Researcher: The target is a bacterial UPF0033 domain-containing protein.

Target sequence: MDEEIKSKIDLRGVICPMNFVKTKLALEELAQGERLEVILDEGDPMLNVPRSLTAEGHRIVRVEPFDETSEQFRVVVEKG

Starting binder sequence: SRRAYLEEMIEIFELAERREDLARSLIREFLEGGSEEMRSIIIKNEGKSTMTIITIMKNFTIRELKELN

Predicted starting complex, target first:
Amino acid sequence: MDEEIKSKIDLRGVICPMNFVKTKLALEELAQGERLEVILDEGDPMLNVPRSLTAEGHRIVRVEPFDETSEQFRVVVEKG
Amino acid sequence: SRRAYLEEMIEIFELAERREDLARSLIREFLEGGSEEMRSIIIKNEGKSTMTIITIMKNFTIRELKELN
């Protein structure tokens, strides 16, 4: 089974809670076990969005800086 | 932009008026991370149906959008 990213969404510049809502809606188009890549700003988005996704039963598979600045993050979420 | 954000939120609230699971998630998110005004709306209207609360939140957002124009 290929574990590649099924879908990607860029949420840089999107404030809470809209960033979570968009992530939730994107995950609804995926099957259980499929993965979504989300780009989030540092700060409140990185605190709140992964927490809320976990609360809804999804798994945060990977978190890494989007680039060398570490001001933005690539988050891979697996639909639960 | 703030205008685009509000327009998109209105569309999402309209969807939530037809989807109770989305409505419950939205109410939780606004209680945990929304503005004080939105949290106050939810708390003031606790005891009303989930769908009623979503409609009230939507109408507040529509008023906010009109104030930008």
């Amino acid at each position: 089974m290929d574990e590649e990213i099924k879908s990607k969404i860029d949420l840089r510049g999107v404030i809470c809670p809209m960033n979570f809502v968009k992530t939730k809606l994107a995950l609804e188009e995926l099957a259980q076990g499929e993965r979504l890549e989300v780009i989030l700003d540092e700060g409140d988005p990185m605190l709140n969005v992964p927490r809320s996704l976990t609360a809804e039963g999804h798994r945060i598979v990977r978190v890494e800086p989007f680039d060398e600045t570490s001001e933005q993050f690539r988050v891979v979420v697996e639909k639960g | 932009s703030r205008r685009a954000y509000l327009e998109e939120m209105i569309e999402i609230f309209e969807l939530a008026e037809r989807r109770e699971d989305l409505a419950r998630s939205l109410i939780r998110e606004f209680l945990e991370g929304g503005s004080e005004e939105m949290r106050s709306i939810i708390i003031k209207n606790e005891g009303k149906s989930t769908m009623t609360i979503i409609t009230i939140m939507k109408n507040f957002t529509i008023r906010e959008l009109k104030e930008l124009n």

Modeller: All structures and outcomes here are computed predictions, and none is a measurement.

Researcher: The first step is Y5I, in the binder's first helix. How does it fare?

Modeller: It ranks lower, so the starting design remains the template, the design on which each change is made. Both tyrosine and isoleucine rest against target I15. The broad ring may cover it better than a short, branched side chain, but the contacts alone do not explain the drop.

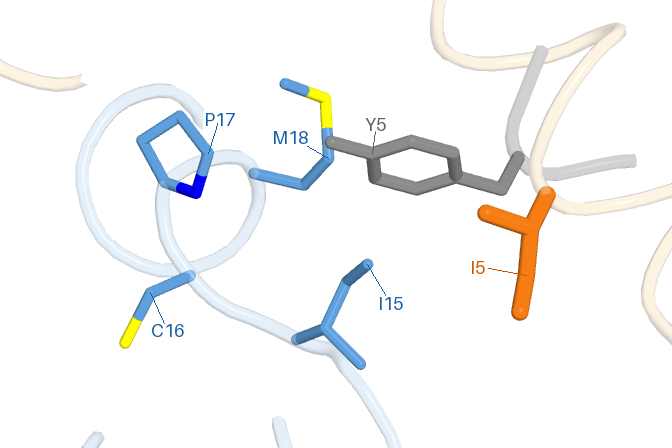
Y5I near target I15, C16, P17 and M18, with the old side chain in gray, the new one in orange and target residues in blue. The close-ups each come from a single predicted structure, whose polar contacts are dashed; a bond that most other predictions lack is treated as absent in the text.

Researcher: What about M9A/D21T, one change in each of the first two helices?

Modeller: The pair is predicted to be harmful and is dropped. In the template, binder M9 lies against target M18, while binder D21 sits near the similarly charged target E28. The variant cannot be placed reliably. Losing methionine's nonpolar bulk may outweigh any relief from charge repulsion, though the two effects are not separated.

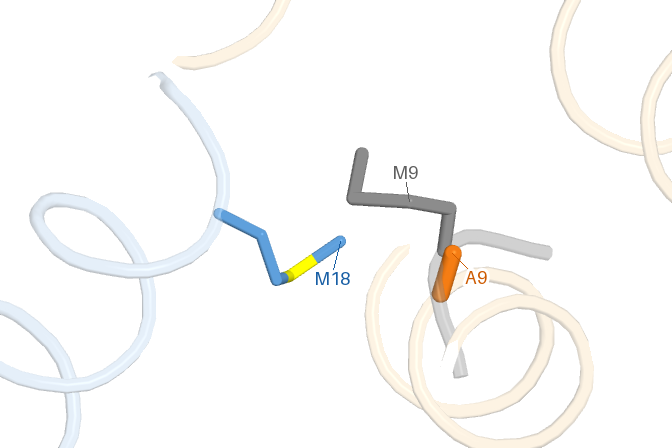
M9A beside target M18.

Researcher: And E8I/S25Q/L26V?

Modeller: Predicted affinity decreases sharply, and the template stays. Binder E8 normally touches target M18 and forms a salt bridge with K22. In the second helix, binder S25 meets target K24 and hydrogen-bonds to E56, and binder L26 covers target V21. With all three altered and no dependable bound arrangement, no single change can be blamed.

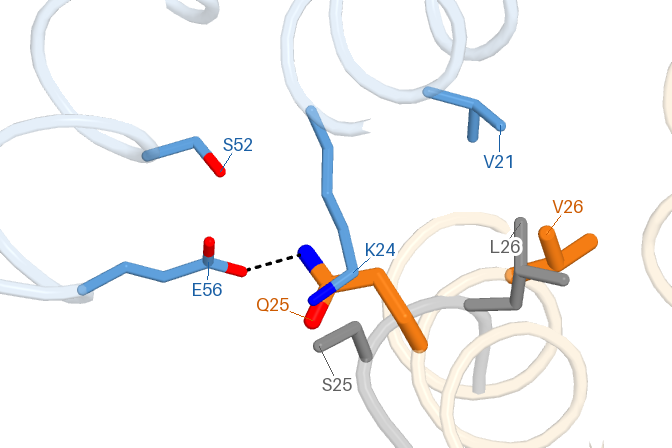
S25Q and L26V with target V21, K24, S52 and E56.

Researcher: What does M9W/E29Q do?

Modeller: It ranks higher and becomes the template. Binder W9 keeps methionine's contact with target M18 and extends to P17, whose ring is a natural partner for an aromatic face. Binder Q29, in the second helix, also reaches target P17 while keeping the contact with F20 and the hydrogen bond to S52. Elsewhere, binder L15 gains target L25, and binder R28 stops packing against target E56. Fuller coverage of the proline may explain the gain, through either change or both.

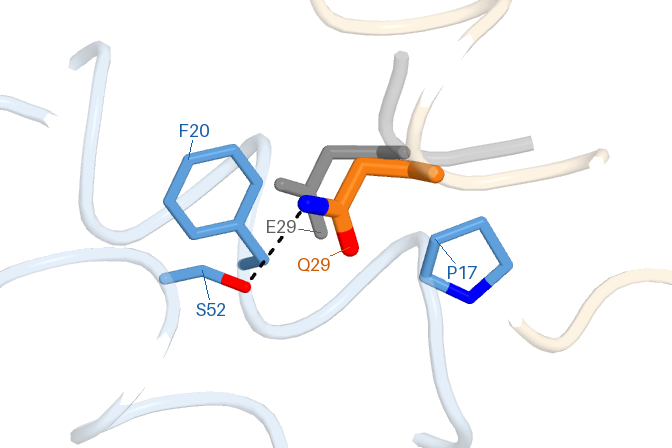
E29Q among target P17, F20 and S52.

Researcher: Next is G33S, at the end of the second helix.

Modeller: That is computed to be favorable, and it is kept. Glycine has no consistent partner, whereas serine grazes target C16, P17 and N48. Binder Y5 also gains target M18, and binder W9 and L26 gain target V21, although binder L15 leaves target L25. Since its own contacts are so light, serine may act by steadying the helix end, being less flexible than glycine.

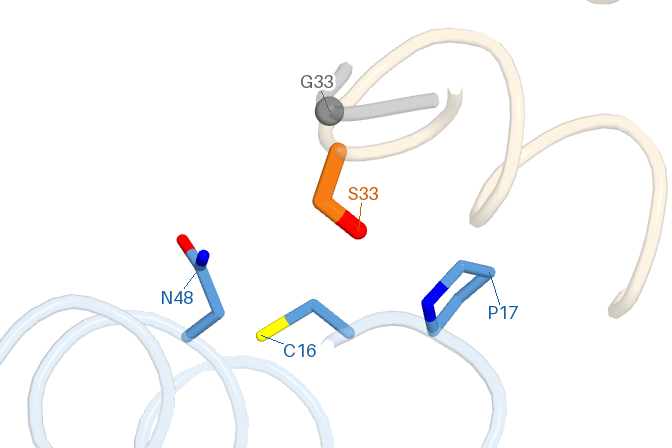
G33S next to target C16, P17 and N48.

Researcher: How does W9M/S33G compare?

Modeller: This design is far less likely to bind, by the model, so W9 and S33 stay. Tryptophan spans target P17, M18 and V21, but methionine reaches only M18, and glycine gives up serine's light contacts. Only E29Q remains of the earlier changes, so it does not sustain their gains by itself.

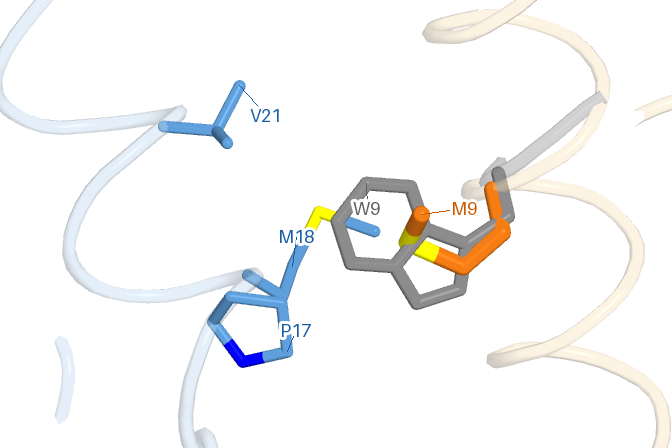
W9M facing target P17, M18 and V21.

Researcher: What happens with Q29F alone?

Modeller: Predicted affinity decreases, and Q29 is retained. Phenylalanine spreads over target C16, P17, F20, N48 and S52, and binder L22 and S25 pick up contacts too. However, the ring cannot make glutamine's hydrogen bond to target S52, and binder W9 loses target V21. I infer that a well-placed polar group is worth more here than extra surface.

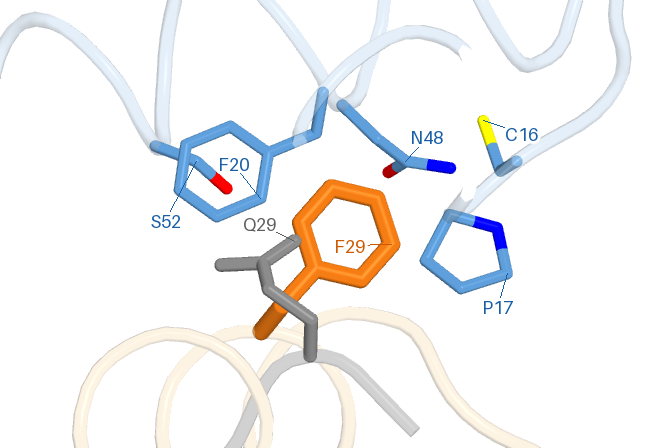
Q29F with target C16, P17, F20, N48 and S52.

Researcher: And L26F/Q29L/F30E, all in the second helix?

Modeller: The combination ranks far lower and is discarded. In the template, binder L26 meets target V21, binder Q29 meets target F20 and S52, and binder F30 meets target P17. The variant's placement is too uncertain to read. Crowding at position 26, a missing hydrogen bond at 29 and a charge facing nonpolar surface at 30 are all possible causes.

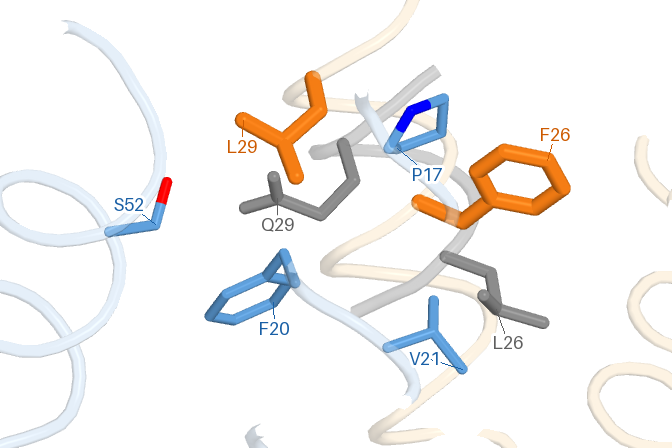
Q29L and L26F near target P17, F20, V21 and S52.

Researcher: What comes of E8L/E32L/S33E?

Modeller: It is computed to be strongly unfavorable, leaving the template as it is. Leucine cannot form the salt bridge from binder E8 to target K22. Binder E32 only brushes target S52, and the small binder S33 gives way to a long, charged side chain. No trustworthy complex emerges to show which matters most.

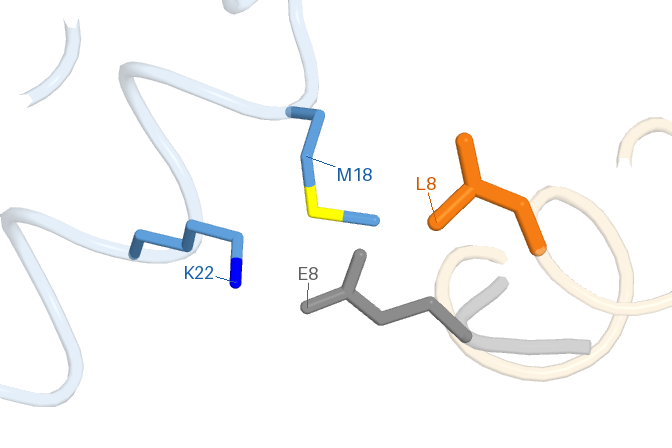
E8L beside target M18 and K22.

Researcher: How about E8V/G34S?

Modeller: Predicted affinity again decreases greatly, and neither change is kept. The binder finds no clear placement. Valine removes the charge that pairs with target K22 and is a poorer helix former. Binder G34, in a loop skimming target P17, may permit a turn that serine resists. Both explanations are conjecture.

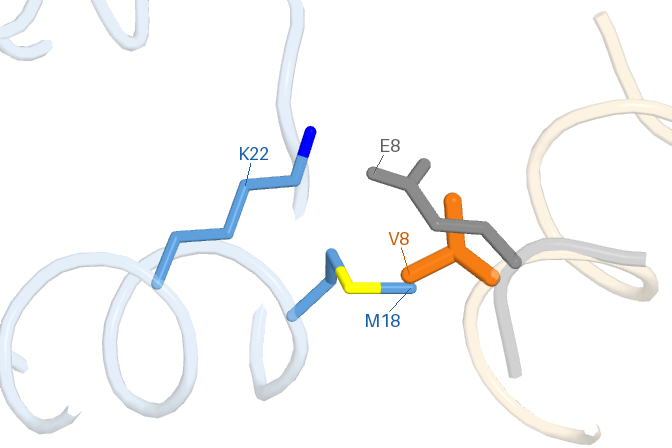
E8V near target M18 and K22, with the variant laid onto the earlier design's pose.

Researcher: The next step is E32I/T52E/M57L.

Modeller: It is predicted to be helpful, and all three changes enter the template. Binder position 32 trades a faint contact with target S52 for one with N48. Binder positions 52 and 57, in the fourth helix, have no stable target contact before or after. The contacts do not explain this gain, which might arise within the binder's own fold.

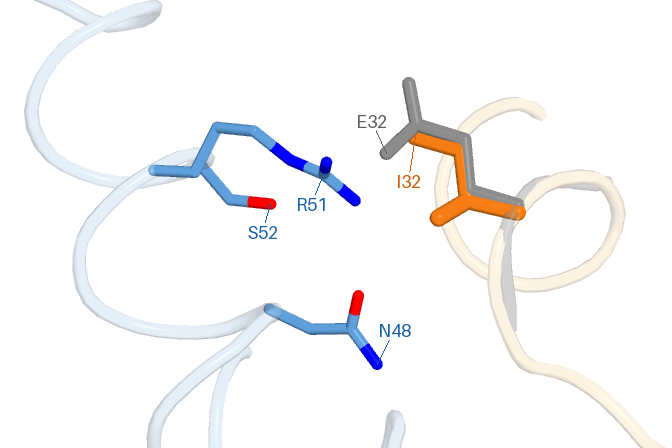
E32I with target N48, R51 and S52.

Researcher: Where does Y5F/E8R/R19H land?

Modeller: It ranks much lower and is set aside. The template has binder Y5 against target I15, with salt bridges from binder E8 to target K22 and from binder loop residue R19 to target E28. Arginine at position 8 could repel the lysine, and mostly neutral histidine is a weak partner for glutamate. Without a reliable structure for the variant, that remains an inference.

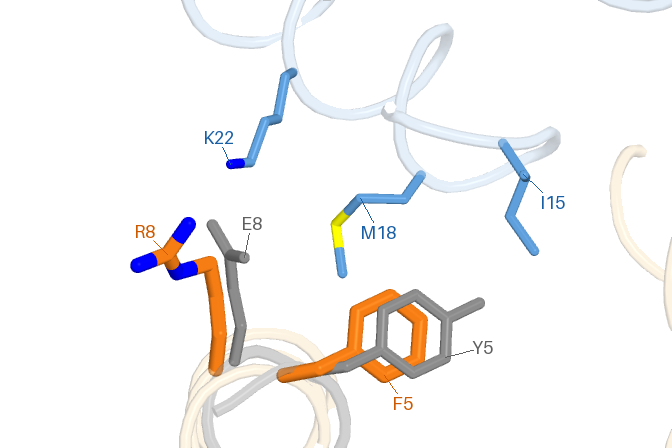
E8R and Y5F near target I15, M18 and K22, with the variant laid onto the earlier design's pose.

Researcher: And E8K/S25N/S33F?

Modeller: This set is predicted to be harmless, ranking about the same, so the template is unchanged. Binder K8 loses the salt bridge but lies against target M18. Binder N25 meets target F20 and hydrogen-bonds to K24 as well as E56, while binder F33 settles against target C16, D44 and N48. Among other shifts, binder D21 pairs with target K24, and some packing on target I15 and V21 is lost. The gains may offset the losses, so an acid at position 8 is not essential in every setting.

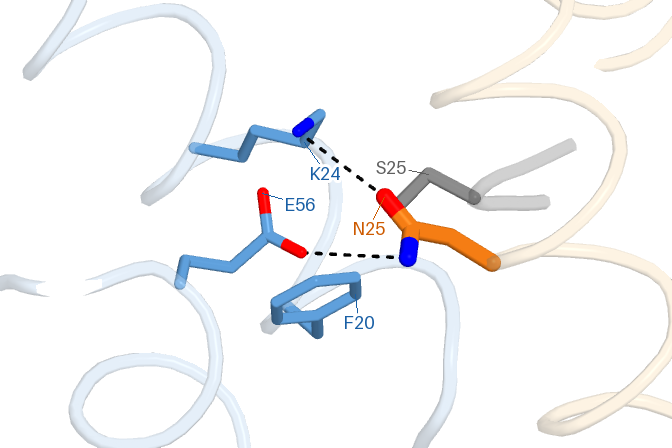
S25N among target F20, K24 and E56.

Researcher: What is the effect of L26I/E67K?

Modeller: Predicted affinity increases, and both changes are carried forward. Binder I26 touches target V21 more lightly than leucine does, while nearby binder L22 gains target L25. Binder position 67, in the fourth helix, makes no lasting target contact with either charge. Repacking or the shift in overall charge could contribute, but the contacts leave the cause open.

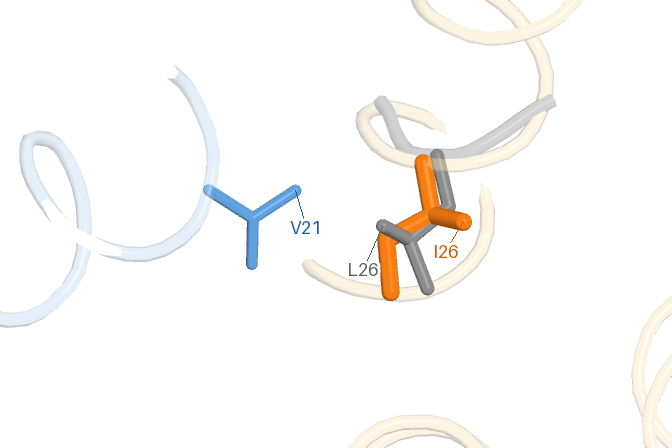
L26I beside target V21.

Researcher: What about F30I/S33G/T55K?

Modeller: It is predicted to be very harmful and is not adopted. Binder I30 only skims target P17, where phenylalanine sits snugly. Binder G33 loses serine's slight contact with target N48, and binder W9 slips off target V21. Binder position 55, in the fourth helix, has no steady target partner either way. Looser packing around the proline is a plausible cause.

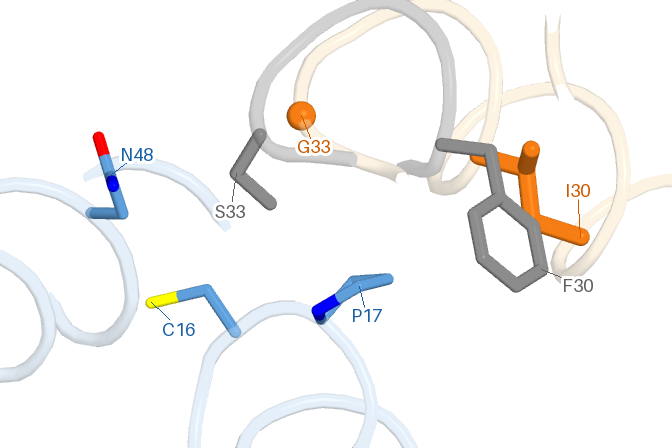
S33G and F30I near target C16, P17 and N48.

Researcher: How does E8D/S25F do?

Modeller: By the model, it is much less likely to bind, and the template stands. Binder D8 preserves both the contact with target M18 and the salt bridge to K22. Binder F25 covers target F20, V21 and K24 but forfeits serine's hydrogen bond to E56, and binder Q29 loses its bond to target S52. As with Q29F, added bulk may not repay lost hydrogen bonds, although the shorter aspartate could also contribute.

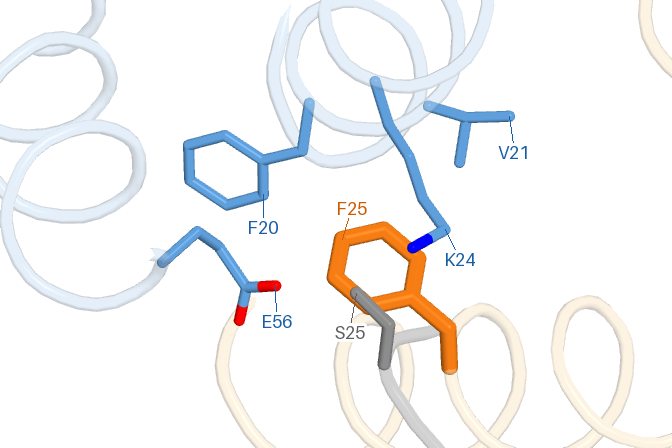
S25F with target F20, V21, K24 and E56.

Researcher: And E8L on its own?

Modeller: It ranks far lower, so E8 stays. Leucine still rests on target M18, but the salt bridge to K22 disappears, and binder Q29 loses target P17. This step isolates position 8 and suggests that, in this template, nonpolar contact cannot replace the charge pair.

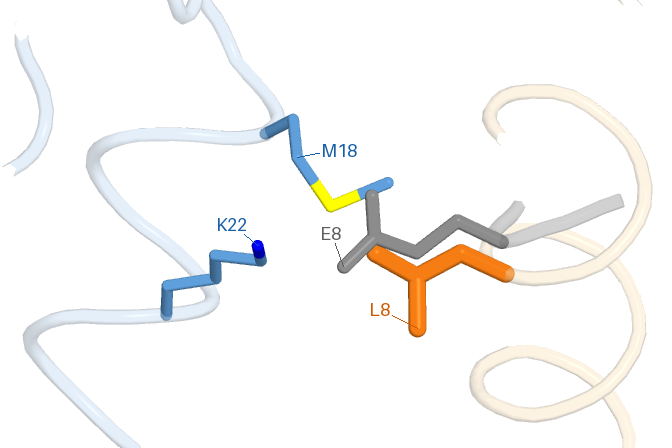
E8L next to target M18 and K22.

Researcher: What does W9M/F30I give?

Modeller: The pair is computed to be unfavorable and is left out. Binder M9 reaches target P17 and M18 but misses V21, while binder I30 keeps a contact with target P17. Binder L22 shifts from target L25 to V21, and binder I26 gains target P17 and V21. These adjustments apparently fail to replace the two aromatic rings, whose separate contributions are unknown.

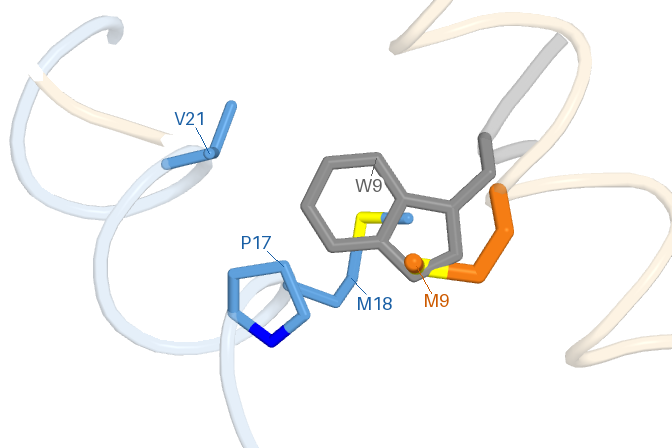
W9M alongside target P17, M18 and V21.

Researcher: Which design comes out best overall?

Modeller: The template carrying M9W/L26I/E29Q/E32I/G33S/T52E/M57L/E67K. It ranks far higher than the start, and its interface is predicted with confidence.

Final binder sequence: SRRAYLEEWIEIFELAERREDLARSIIRQFLISGSEEMRSIIIKNEGKSTMEIITILKNFTIRELKKLN

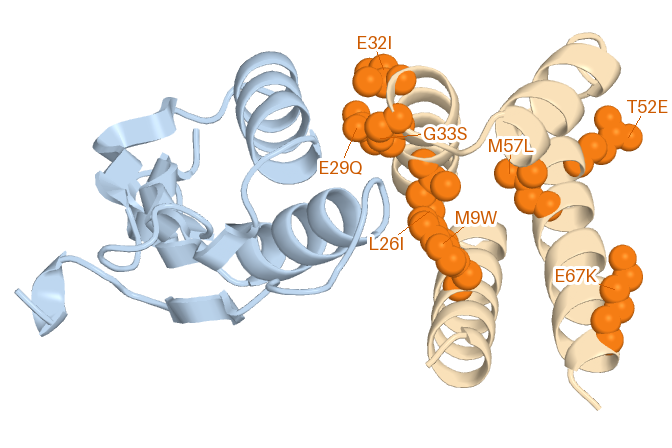
The whole final complex, with the target in pale blue, the binder in pale orange and the side chains that differ from the start as orange spheres.

Researcher: So what does this target want from a binder?

Modeller: The predictions favor nonpolar cover for target I15, P17, M18 and V21, supplied by aromatic binder residues Y5, W9 and F30 together with I12. Binder L22 extends that cover to target K24 and L25, though neither I12 nor L22 is varied here.

Around this patch, they favor matched polar partners: an acid at binder position 8 for target K22, a compact hydrogen-bonding residue at 25 for target E56, and glutamine at 29 for target S52. Binder R19 pairs with target E28, but is never changed alone. At binder position 33, serine is preferred to glycine.

The predictions generally disfavor shrinking the aromatic residues, making position 8 nonpolar, or trading the hydrogen bonds at 25 and 29 for hydrophobic bulk. The evidence is clearest at binder positions 5, 8, 29 and 33, where single changes isolate the effect.